The starting design is a 92-residue minibinder that rests its third and fourth helices against a Sphingomonas spike base protein of the RCAP_Rcc01079 family, covering a patch of strands and neighbouring loops.

The target sequence, which may be one domain of the protein: MAYNASQYPNTPSSSVKRTAVITPSDTASILATKSIFVVSGGTVVLKCSEDSTAQTFANLPAFTELTFEVVAVLATGTTATDIRACY

The starting binder: SEEERIWNVVQNPREGRRLEARLKRVLENDSGLSPRLRKLAEDFVNLIQSYRRHFGESPEERPLFDIMREAHEEMMADREFRRLIMRLVRQQ

Modelled complex:
Amino acid sequence: MAYNASQYPNTPSSSVKRTAVITPSDTASILATKSIFVVSGGTVVLKCSEDSTAQTFANLPAFTELTFEVVAVLATGTTATDIRACY
Amino acid sequence: SEEERIWNVVQNPREGRRLEARLKRVLENDSGLSPRLRKLAEDFVNLIQSYRRHFGESPEERPLFDIMREAHEEMMADREFRRLIMRLVRQQ
């Protein structure tokens, strides 16, 4: 197994109340998430709320939750086809 | 239905782990799975693992449950894949 999403911090402080489909965009931002759920798996290029540069999370398994405060998911570099913002 | 029976197996921690282990052995043995079936099997292993992580310890995340239930239904719409999983379930 190339990459194990369980190596990332995963301690949400409260339950997820709603989700929305993320359309990756090199220009648009999204409301800061409680987490994202990478339903399809794949590679996700994202910026957290305090990041100065985008970060790449390669070859994530399907159904991986990243408990990150995400404000953008970039189209360039992202191969994941189904990503949900969780609030 | 077969879909519902399989979903009940996924939701049961003991049976889900058993199904996961059996399906991993199928993947490891290069059993001649088509690329489509291999992808479905890999995703289904990940579904079982994710379900257990989120609902074995924190059953209150209803939106994530709905996402996983919907993905499960889509996977089970593939008849060849559903038959594969039912063969493994019947062995348990």

From helix 3, Asp43 and Asn46 lie against target Ala62, Ser50 hydrogen-bonds to the backbone of target Phe63, and His54 hydrogen-bonds to target Glu65. Binder Leu47, Ala71 and Met75 gather around that same Phe63. Along helix 4, Pro63 meets target Val16, while Leu64, Ile67 and Met68 cover target Phe37. All structures and outcomes here are computed, and none has been checked by experiment. Each variant is made from the best design so far, the incumbent, and compared with it.

What does A71I do in helix 4? The modelled interface deteriorates sharply. Binder Ala71 fits against target Phe63, whereas the isoleucine variant cannot be placed reliably on the target. The likely reason is that the space beside the ring accepts a methyl group but not a larger, branched side chain.

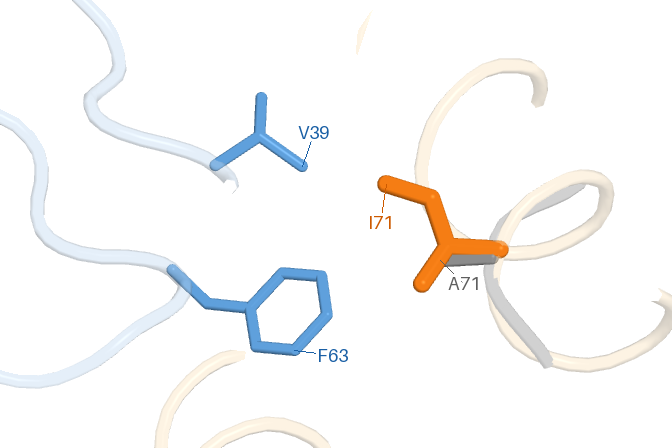
A71I laid onto the earlier design's pose near target Val39 and Phe63, with the old side chain gray, the new one orange and target residues blue. The close-ups each come from a single predicted structure, whose polar contacts are dashed; the text goes by what most predictions agree on, which may be fewer bonds.

How does an aromatic ring fare in P63F? Predicted affinity falls steeply. The binder's compact proline sits against target Val16, and with phenylalanine no dependable binding arrangement emerges. Either the added bulk or the loss of proline's backbone constraint could be responsible.

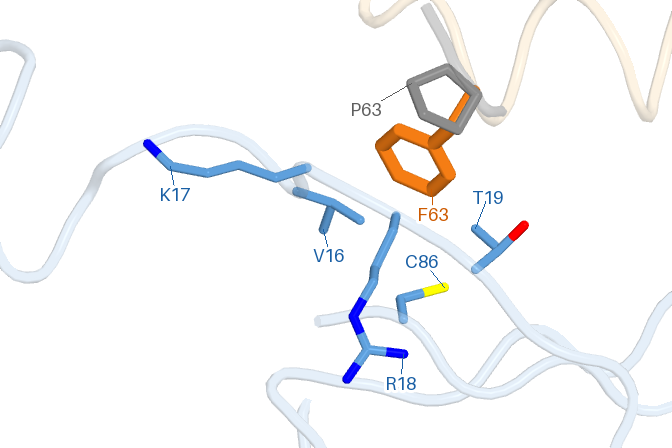
P63F with target Val16, Lys17, Arg18, Thr19 and Cys86.

What about N46I, over in helix 3? It is strongly disfavored by the calculation. Binder Asn46 touches Ala62 in a target loop, but with isoleucine the binder's placement becomes uncertain. A hydrophobic partner for alanine is chemically reasonable, so the trouble may be isoleucine's branched shape.

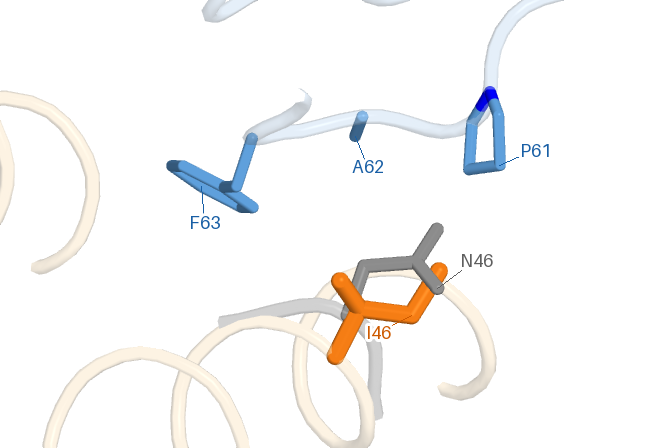
N46I beside target Pro61, Ala62 and Phe63.

Does P63Y suit the binder's proline site? This variant is inferior by the score. Tyrosine keeps the contact with target Val16, reaches Thr19 and Cys86, and hydrogen-bonds to Glu65. Meanwhile, binder His54 loses its own bond to Glu65, and binder Ser50 and Ile67 lose their packing against target Phe63 and Thr19, respectively. As with phenylalanine, a large ring here seems to unsettle the surrounding fit.

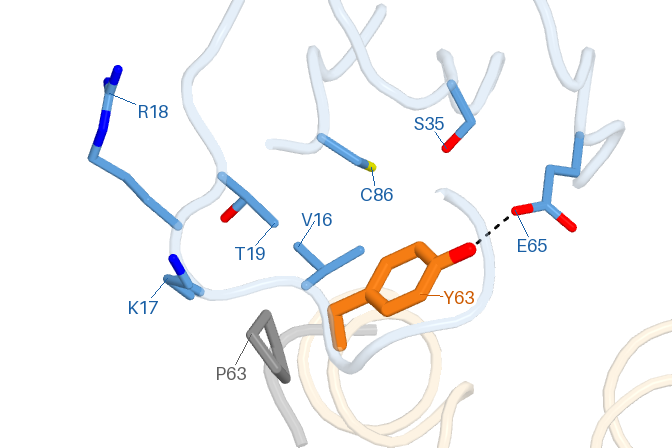
P63Y among target residues including Val16, Thr19, Glu65 and Cys86.

What follows from the charge reversal E61R? The modelled interface improves greatly, and this variant becomes the incumbent. Binder Glu61 holds a negative charge close to target Glu65. Arginine turns that pairing into a salt bridge and also hydrogen-bonds to the backbone of target Ser14. Next door, binder Glu60 now settles against target Ser15 and makes a backbone-to-backbone hydrogen bond with target Val16. Replacing repulsion with attraction appears to secure this whole stretch.

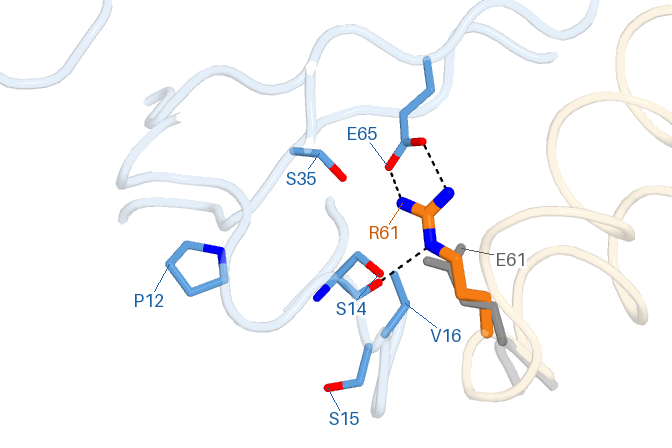
E61R with nearby target residues, including Ser14, Ser15, Val16 and Glu65.

With Arg61 carried forward, what does S58M do? It is expected to reduce affinity substantially. Neither serine nor methionine at binder position 58 keeps a lasting contact with the target. Yet binder Glu60 loses its hold on target Ser15 and Val16, and binder Arg61 its bond to target Ser14. Serine often caps the start of a helix, so it may help by shaping the beginning of helix 4.

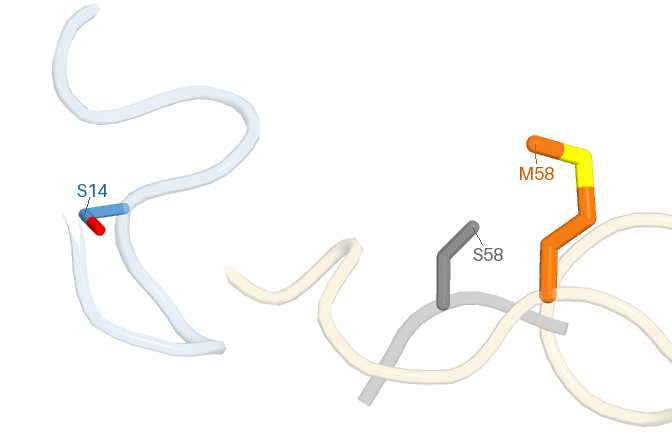
S58M near target Ser14.

How does the small, polar substitution I67S compare? It is far inferior by the score. Binder Ile67 spans target Thr19, Phe37, Val39 and Arg84, of which serine reaches only Phe37. Binder Leu64 also parts from target Val16. A new salt bridge between binder Glu70 and target Arg84 evidently cannot make up for the lost hydrophobic packing.

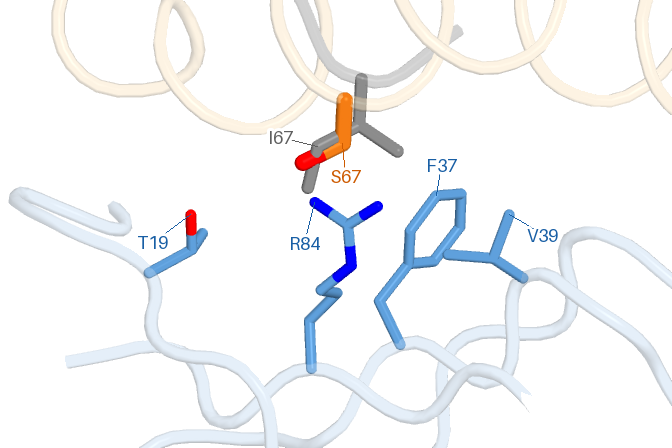
I67S facing target Thr19, Phe37, Val39 and Arg84.

And a longer side chain at the same spot, I67K? Predicted affinity again falls a long way. Isoleucine's broad contact with the target strands gives way to a complex with no trustworthy arrangement. Lysine would bring a positive charge into a largely nonpolar site beside target Arg84, which is probably costly.

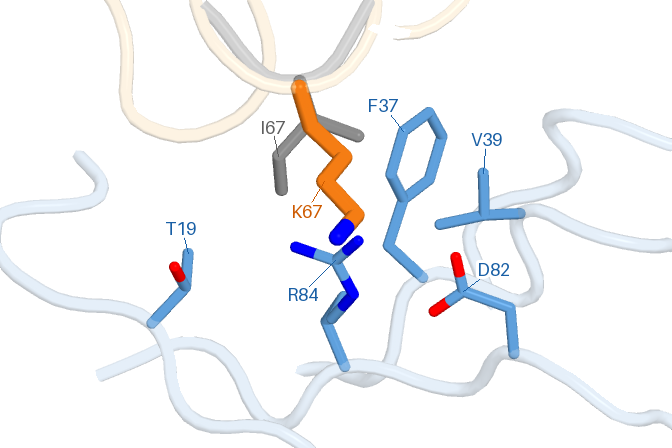
I67K laid onto the earlier design's pose, with target Thr19, Phe37, Val39, Asp82 and Arg84.

What happens when R61Y trades charge for a ring? The modelled interface deteriorates markedly. Tyrosine leans on target Val16 but makes neither the salt bridge to Glu65 nor the hydrogen bond to Ser14. Binder Glu60 also loses its backbone bond to target Val16. This suggests that arginine contributes through its own interactions, beyond simply removing a negative charge.

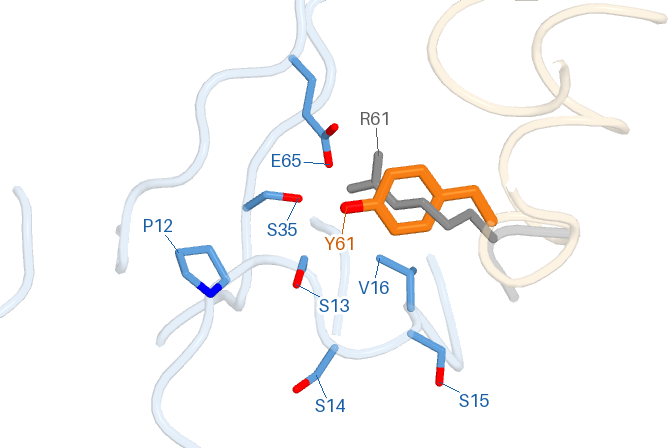
R61Y among target residues including Ser14, Val16 and Glu65.

How does N46I behave with Arg61 present? The calculation strongly disfavors it here too. Where asparagine rests on target Ala62, isoleucine again leaves the binder without a well-defined position. The added interactions in helix 4 apparently cannot offset a poor fit in helix 3.

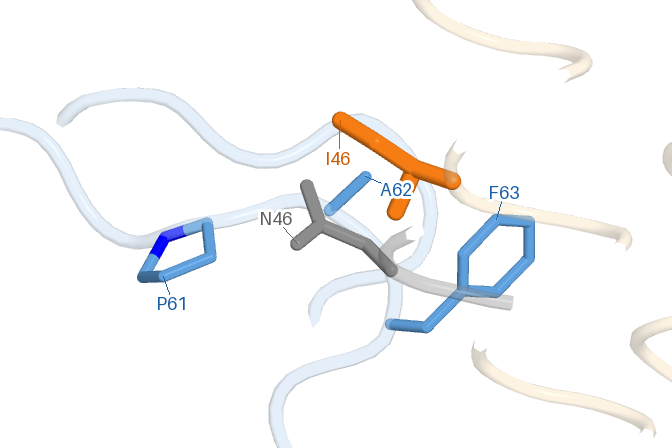
N46I with target Pro61, Ala62 and Phe63.

Does K39L make a difference? Predicted affinity is essentially unchanged, and the incumbent stays. Binder Lys39 only grazes target Ser40, and leucine finds no consistent partner. This position seems too peripheral for the swap to matter.

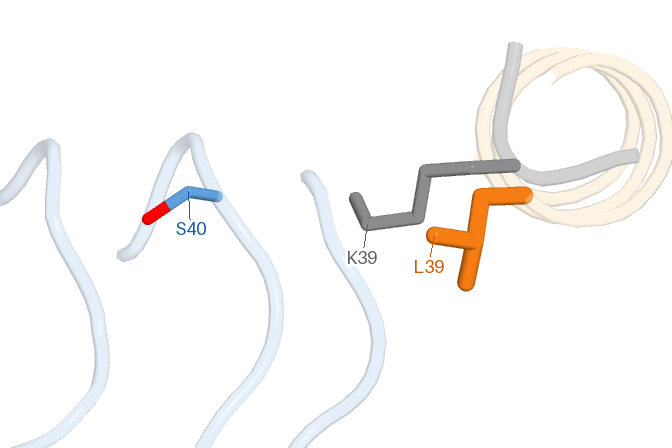
K39L next to target Ser40.

What comes of removing one carbon with L47V? The variant is expected to reduce affinity greatly. Binder Leu47 presses against target Phe63, while the valine version yields no convincing docked structure. Valine is shorter and less comfortable in a helix, and either property could weaken the packing around that ring.

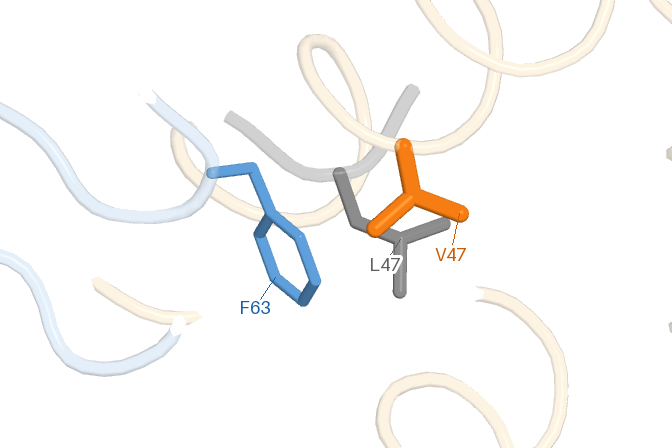
L47V beside target Phe63.

How does the calculation judge N46A? It is favored, and the substitution joins E61R in the incumbent. Alanine keeps asparagine's contact with target Ala62. Binder His54 stops packing against target Glu65, although their hydrogen bond remains. No new contact explains the gain, but a small, helix-friendly residue may suit this close approach, which would also fit the results with isoleucine.

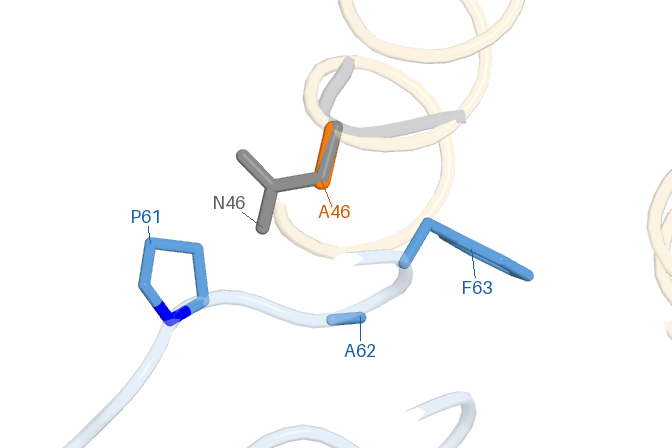
N46A alongside target Pro61, Ala62 and Phe63.

What does S58M do in this Ala46 background? It is far inferior by the score once more. Neither side chain engages the target steadily, but binder Glu60 loses its backbone bond to target Val16, and binder Arg61 no longer lies against target Ser14. The repeated disturbance supports an indirect, structural role for the serine.

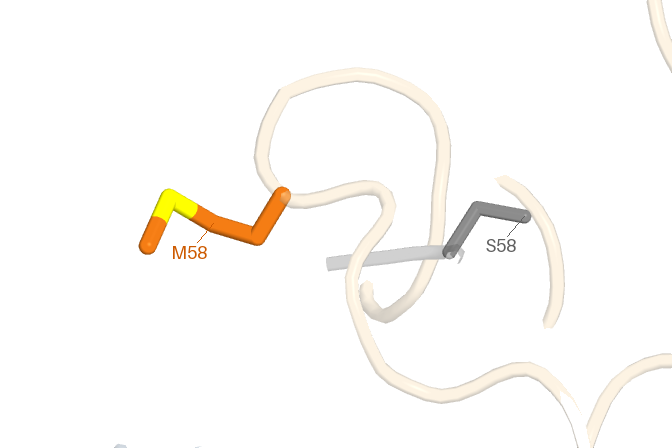
S58M with the old binder laid onto the new pose and no target residue close enough to draw.

What about another charge reversal in helix 4, E74K? Predicted affinity falls sharply. Neither glutamate nor lysine at binder position 74 has a persistent target partner, so the contacts do not explain this result.

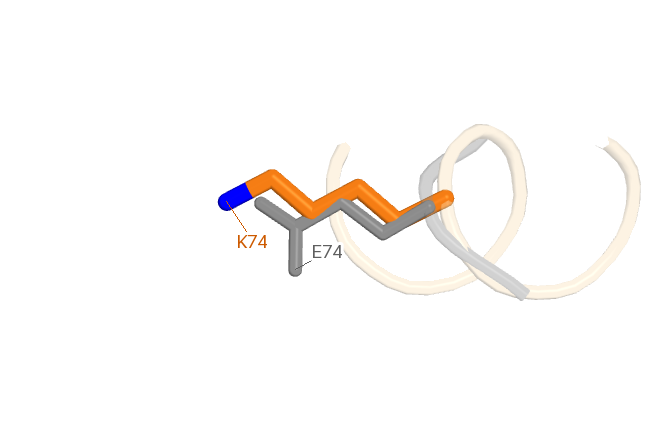
E74K, with no target residue near enough to be shown.

How does R62H play out? The modelled interface deteriorates severely. Binder Arg62 has no stable target contact, whereas histidine touches target Val16 and the binder shifts position. Binder His54 regains its packing with target Glu65, but binder Glu60 lets go of target Ser15 and Val16, and binder Arg61 loses its bond to target Ser14. The new contacts seem to displace more valuable ones.

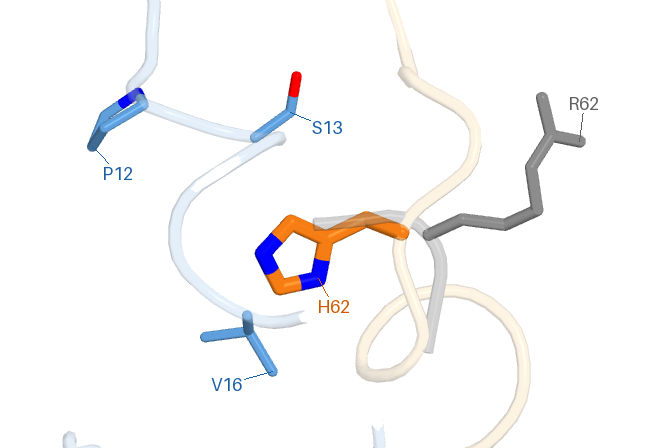
R62H near target Pro12, Ser13 and Val16.

The best design overall is N46A/E61R, which is far superior to the start by the score and has a confidently predicted interface.

Its sequence: SEEERIWNVVQNPREGRRLEARLKRVLENDSGLSPRLRKLAEDFVALIQSYRRHFGESPERRPLFDIMREAHEEMMADREFRRLIMRLVRQQ

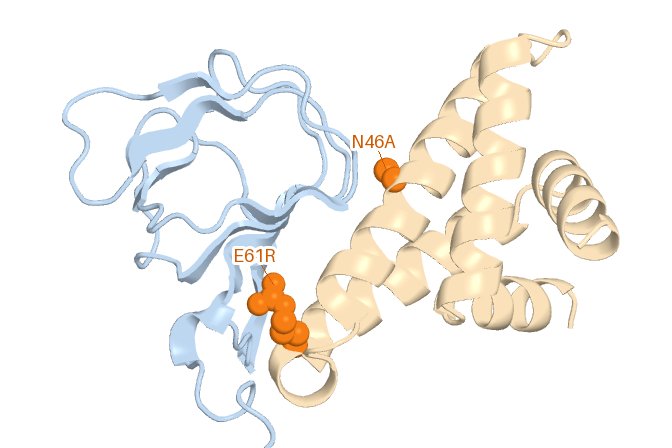
The whole final complex, with the target pale blue, the binder pale orange and the N46A/E61R side chains as orange spheres.

For this target, the predictions favor a closely fitted hydrophobic core with a polar anchor beside it. In the core, binder Ile67 supplies nonpolar bulk over target Phe37 and Val39, supported by binder Leu64 and Met68. Target Phe63 is best served, among the residues tried, by leucine at binder position 47 and a small alanine at 71, with Met75 alongside. Alanine is also preferred at binder position 46, facing target Ala62, while binder Ser50 and His54 add hydrogen bonds.

The anchor is binder Arg61, paired with target Glu65 and the Ser14 backbone. Its neighbour Glu60 bonds to the backbone of target Val16 and, in the final design, forms a salt bridge with target Lys17. The predictions favor keeping binder Ser58, Arg62 and Pro63 around this anchor, and Glu74 further along, even though only the proline steadily touches the target. On the binder, they argue against a negative charge or tyrosine at 61, aromatic rings at 63, polar or charged residues at 67, and beta-branched side chains at 46, 47 and 71.